# Fitting a nanobody to a bacterial nucleotidyltransferase domain

The surface this nanobody covers is a stretch of beta sheet flanked by helices, with exposed aromatic and aliphatic side chains, an acidic cluster and arginines on nearby loops. It belongs to a bacterial polymerase beta nucleotidyltransferase domain-containing protein.

Target sequence: MKCTIMDDCWESMVNTMSGQLEILQKKFHPIFKRYKVQKAIVFGSFARDEPSVHSDLDLILIQNTDKRFFDRYEGIQIDLVKAAGKYPIDLLIYTPQELEAISHRHFIARALGEGKVIYESE

Starting nanobody: EVQLVESGGGLVQPGRSLTLSCAASGFISDFSEMGWYRQAPGKQRELVALILGEGSDYADSVKGRFTISRDNAKNSIYLQMNSLRPEDTALYYCAKNKRRFGFSPNEDDYYWGQGTQVTVSS

Structure prediction before any mutation:
Amino acid sequence: MKCTIMDDCWESMVNTMSGQLEILQKKFHPIFKRYKVQKAIVFGSFARDEPSVHSDLDLILIQNTDKRFFDRYEGIQIDLVKAAGKYPIDLLIYTPQELEAISHRHFIARALGEGKVIYESE
Amino acid sequence: EVQLVESGGGLVQPGRSLTLSCAASGFISDFSEMGWYRQAPGKQRELVALILGEGSDYADSVKGRFTISRDNAKNSIYLQMNSLRPEDTALYYCAKNKRRFGFSPNEDDYYWGQGTQVTVSS
Repeated sequence: MKCTIMDDCWESMVNTMSGQLEILQKKFHPIFKRYKVQKAIVFGSFARDEPSVHSDLDLILIQNTDKRFFDRYEGIQIDLVKAAGKYPIDLLIYTPQELEAISHRHFIARALGEGKVIYESE
Repeated sequence: EVQLVESGGGLVQPGRSLTLSCAASGFISDFSEMGWYRQAPGKQRELVALILGEGSDYADSVKGRFTISRDNAKNSIYLQMNSLRPEDTALYYCAKNKRRFGFSPNEDDYYWGQGTQVTVSS
């Protein structure tokens, strides 16, 4: 942290990566709508407000689709990577039924427990 | 950084079976995409099988004959190859996506093993 004593500086430092998430969320919104994403959840350091300049943007997308698991990434991954700019994206795409089936697995449970919903189509 | 070591290749007669193994030196979670690729002499490297979480996918030429699996306790993936044919002759590579989890289809986004030779001949 470069700021040491000023309230505006402390608030700026605390909110710097939260502010980046809001910017990313605005950039992602038309992409999520275009690809009919039902829900997008960010987790990891961005969700905990602990990111660094080297943090990945960790996303779980929920999409009601009949595409094969690996075909779901076509198009949307590249669009999200372009919108994220300097942040690498780690991306998982599940149907609602698939996510429910694995929701108690340790990795998924931690991600959903700490995650922030950044998009919901309803 | 991840190092991948394939094993289990060899010379076999048509119709027989082989199991390939790929041991990783770094952590591999269920949600890291991994796979098997193969390259025959004079041909481009081609996808054989992918695994990510609960999902797997196969090249059409091997569906029904090959099965990919993961053993997280051994930090390994496997390729069970049944009903081998001469056209399955190739150098088989294990690959892991560089993303900590999720999937990217770009070949430059993978760590690659050295390969293990499978030769199917009378």

Residues are numbered sequentially along each chain, not by an antibody scheme. All structures and binding effects here are computed predictions, with nothing measured at the bench. Each variant adds one mutation to the best design so far.

## G55I

The binder bearing G55I is predicted to far outperform the starting design. Glycine at this CDR2 position only grazes target F70, while isoleucine rests against target F69, probably burying more hydrophobic surface. Contacts shift elsewhere too, with binder S104 and P105 engaging target Q77. The mutation is kept.

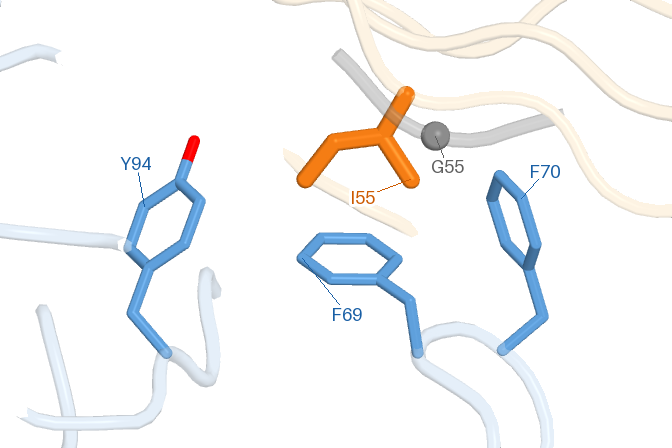
G55I near target F69, F70 and Y94, with the old side chain gray, the new one orange and target residues blue. Only one of the repeated predictions is pictured each time, with dashes for its possible hydrogen bonds; only those that persist from model to model count as bonds in the text.

## L52Q

Computationally, the binder carrying L52Q binds far less favorably than the best design so far. This CDR2 leucine nestles among target F69, F70 and L92, and glutamine keeps only F69. A polar amide seems a poor match for that greasy patch, so leucine stays.

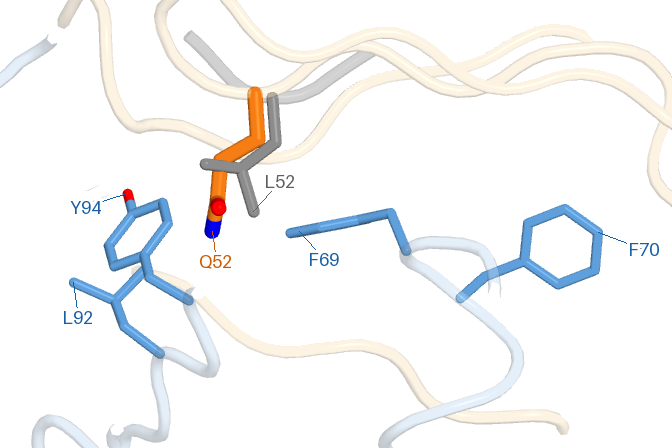
L52Q beside target F69, F70, L92 and Y94.

## F101Y

The predicted outcome of F101Y for target engagement is essentially no change. Either ring at this CDR3 position lies against target D90 and F107, so the hydroxyl appears to add little. Phenylalanine remains.

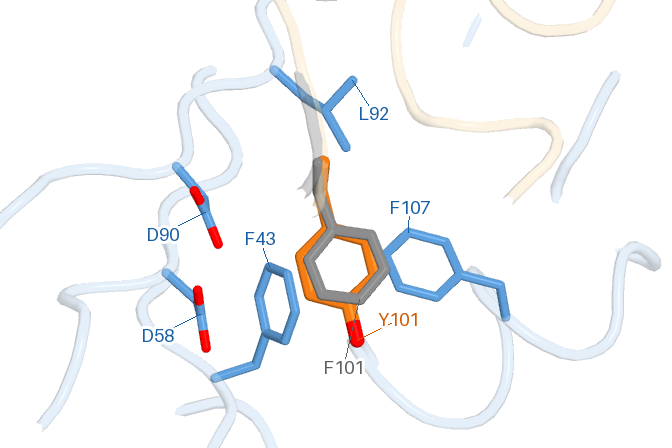
F101Y with target F43, D58, D90, L92 and F107.

## R99E

The R99E variant is predicted to fall far short of the best design so far. The CDR3 arginine only brushes target P88, I89 and D90, yet with glutamate the binder cannot be placed reliably. Repulsion from target D90 is a plausible cause, though there is no trustworthy structure to confirm it. Arginine stays.

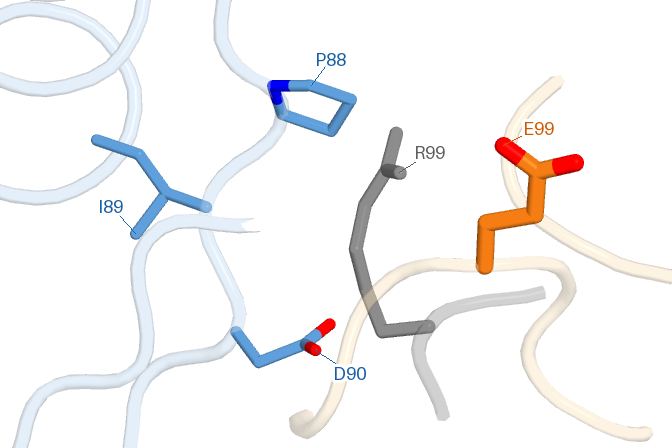
R99E laid onto the earlier design's pose, near target P88, I89 and D90.

## F103Y

With F103Y, computed binding compares favorably with the best design so far. Both rings at this CDR3 position sit against target F70 and Y73, and the backbone keeps its hydrogen bond to the backbone of target L91. These contacts do not explain the gain, but tyrosine is carried forward.

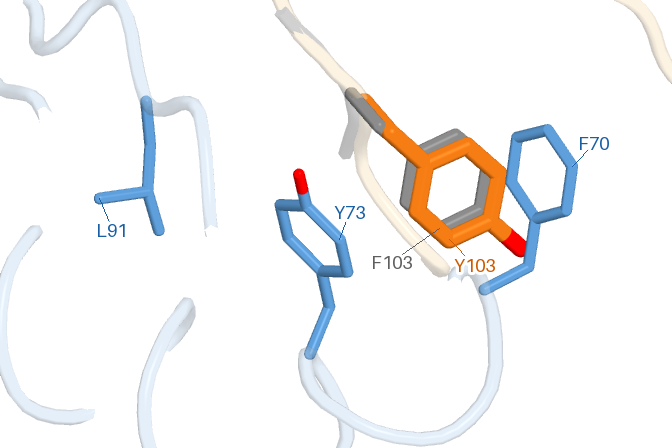
F103Y beside target F70, Y73 and L91.

## F101H

For F101H, the expected effect on engagement is negligible. Binder F101 now touches target F43, D58, D90, L92 and F107, whereas the smaller, more polar histidine retains only F107. Much of that packing appears dispensable. The mutation is not adopted.

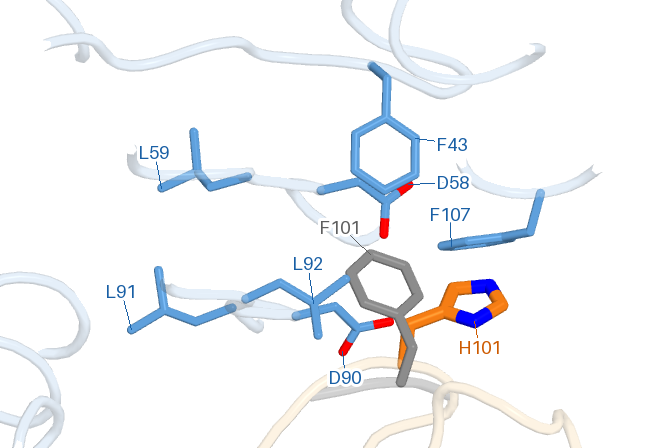
F101H among target residues including F43, D58, D90, L92 and F107.

## P105I

The binder bearing P105I underperforms the best design so far in the prediction. The CDR3 proline leans on target Q77, while isoleucine makes a backbone hydrogen bond to it and reaches target I78. However, binder L52 loses target F70. Proline's rigidity may matter more than the new contacts, and it stays.

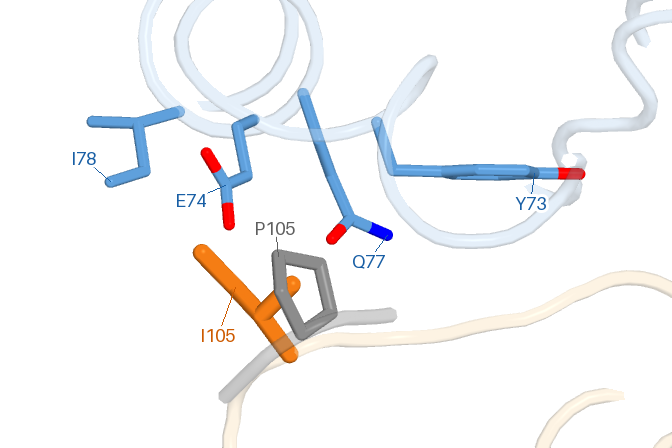
P105I near target Y73, E74, Q77 and I78.

## D57P

Computationally, the D57P variant binds much less favorably than the best design so far. This CDR2 aspartate touches target F70 and forms a salt bridge with target R68. Proline contacts target F69 and F70 but gives up the bridge, and binder Y58 loses its backbone hydrogen bond to the same arginine. Extra packing apparently cannot replace these polar links, so aspartate remains.

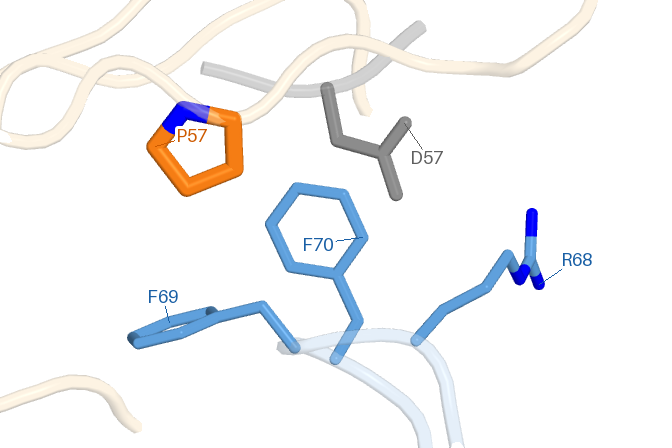
D57P beside target R68, F69 and F70.

## F101Y alongside binder Y103

The predicted result of F101Y, now in a design containing F103Y, is again no real change. Tyrosine gains a hydrogen bond to target D58 and loses contact with target L92, possibly an even trade. Phenylalanine is retained.

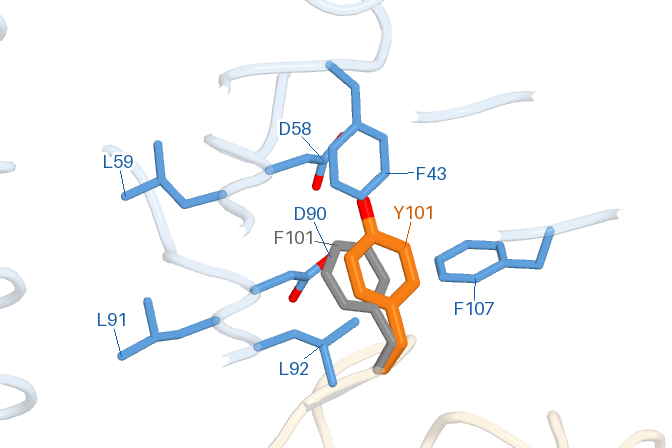
F101Y among target residues including F43, D58, D90, L92 and F107.

## E33A

The binder bearing E33A is predicted to outperform the best design so far. Both residues at this CDR1 position merely skim target F70, so direct contacts offer little explanation. Removing a charge beside an aromatic patch may help, as may a new salt bridge between binder framework residue D60 and target R68. Alanine is carried forward.

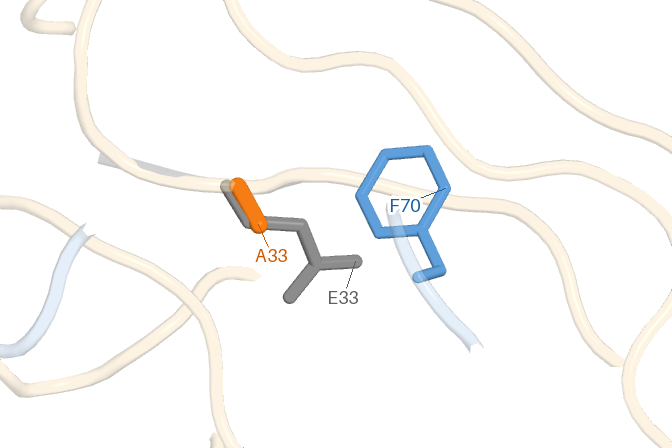
E33A next to target F70.

## F31D

With F31D, modelled binding compares unfavorably with the best design so far. The CDR1 phenylalanine lies against target R105, F107 and I108. Aspartate keeps F107 and forms a salt bridge with R105, but loses I108, while binder D30 loses its own bridge to that arginine. The variant seems to sacrifice hydrophobic packing just to relocate a charge pair, and is set aside.

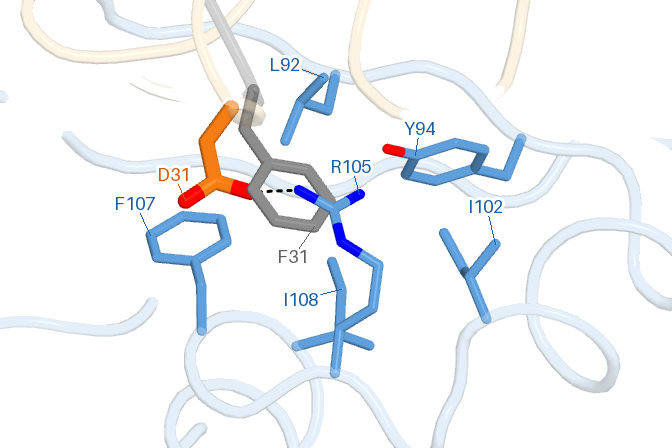
F31D near target residues including R105, F107 and I108.

## F101I

F101I leaves predicted engagement about where it was. Isoleucine preserves the ring's contacts with target F43, D90, L92 and F107, dropping only D58. This position apparently does not require an aromatic side chain. With nothing gained, phenylalanine stays.

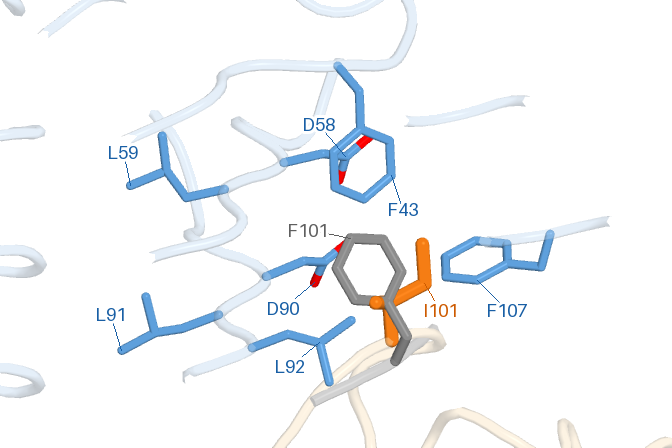
F101I among target residues including F43, D58, D90, L92 and F107.

## S56T

The S56T variant is expected to perform like the best design so far. Serine and threonine both make only glancing contact with target F70 from CDR2, which suggests the added methyl has little to do. Serine is retained.

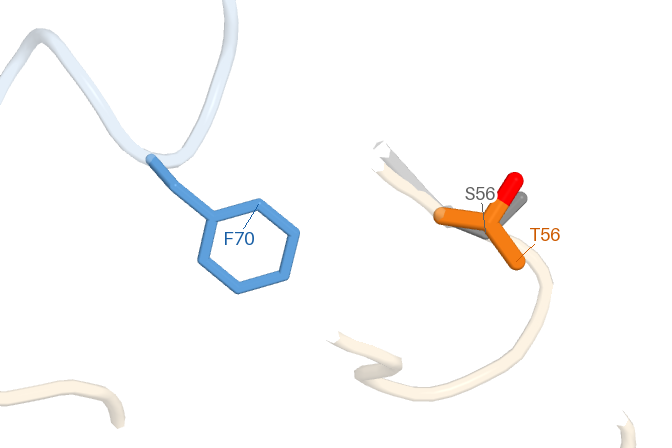
S56T next to target F70.

## F31E

Computationally, the binder carrying F31E binds less favorably than the best design so far. Glutamate keeps target F107 but loses the ring's packing against target R105 and I108. As with aspartate, an acid seems a poor substitute for a broad hydrophobic face, so phenylalanine remains.

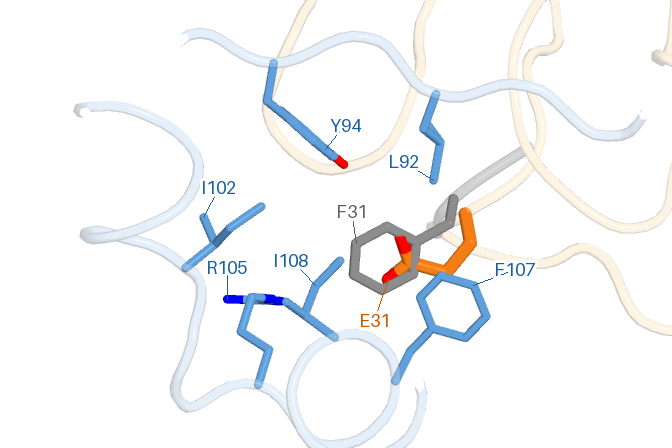
F31E near target residues including R105, F107 and I108.

## Y58N

The predicted outcome of Y58N for engagement is no appreciable change. This CDR2 residue hydrogen bonds to target R68 through its backbone, as does asparagine, which probably explains the tolerance. Tyrosine stays.

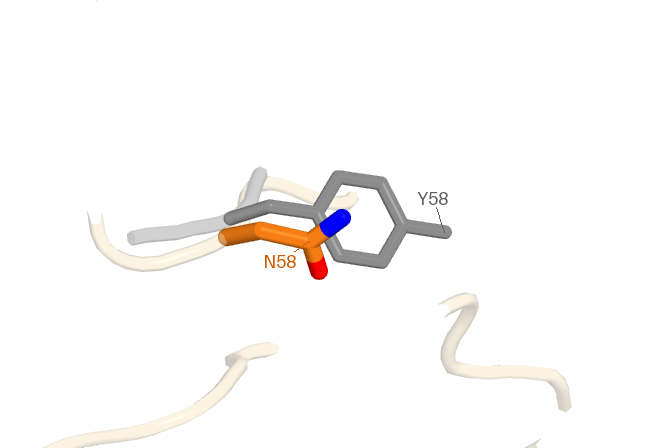
Y58N, with no target residue close enough to be drawn.

## L52W

The binder bearing L52W is predicted to underperform the best design so far by a wide margin. Tryptophan keeps target F69 and L92 but exchanges F70 for Y94. In CDR3, binder Y103 loses its backbone hydrogen bond to target L91, and binder S104 its hydrogen bond to target Q77. The bulky ring may unseat the wider interface, and leucine is retained.

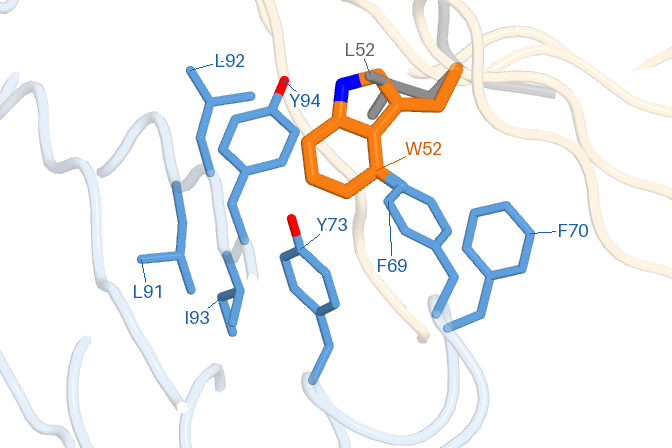
L52W among target residues including F69, F70, L91, L92 and Y94.

## G55I, F103Y and E33A together

The best design overall carries these three mutations. Its predicted binding is far better than the start's, and its interface is modelled with confidence.

Final nanobody: EVQLVESGGGLVQPGRSLTLSCAASGFISDFSAMGWYRQAPGKQRELVALILGEISDYADSVKGRFTISRDNAKNSIYLQMNSLRPEDTALYYCAKNKRRFGYSPNEDDYYWGQGTQVTVSS

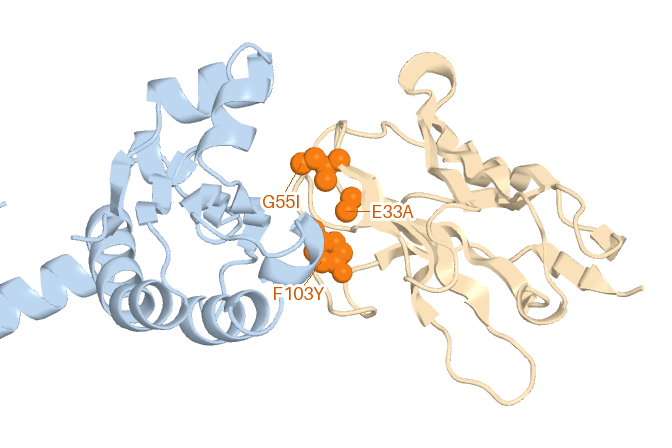
The whole final complex, with the target pale blue, the binder pale orange and side chains that differ from the start as orange spheres.

## What this target wants from a binder

The predictions favor well-fitted hydrophobic side chains over target F69, F70 and L92. At binder position 52, leucine does far better than polar glutamine or bulky tryptophan, and at 55, isoleucine does far better than glycine. Nearby, alanine is preferred to glutamate at 33, and tyrosine to phenylalanine at 103, where the backbone pairs with target L91. A second patch, target R105, F107 and I108, favors binder F31 over either acid.

Around these patches, the predictions favor complementary charge. In the final model, binder D57 and D60 pair with target R68, and binder D30 with target R105. Binder R99 and R100 meet the acidic cluster of target D56, D58 and D90. Of these binder residues only D57 and R99 are varied, and both proline at 57 and charge reversal at 99 bring large predicted losses. Binder P105 is also favored over isoleucine.

There is more freedom at binder position 101, which accepts tyrosine, histidine or isoleucine despite its extensive contacts, and at 56 and 58, which tolerate threonine and asparagine respectively. What the predictions discourage is putting acids at 31 or 99, disturbing the polar links to target R68, or giving up the snug leucine at 52.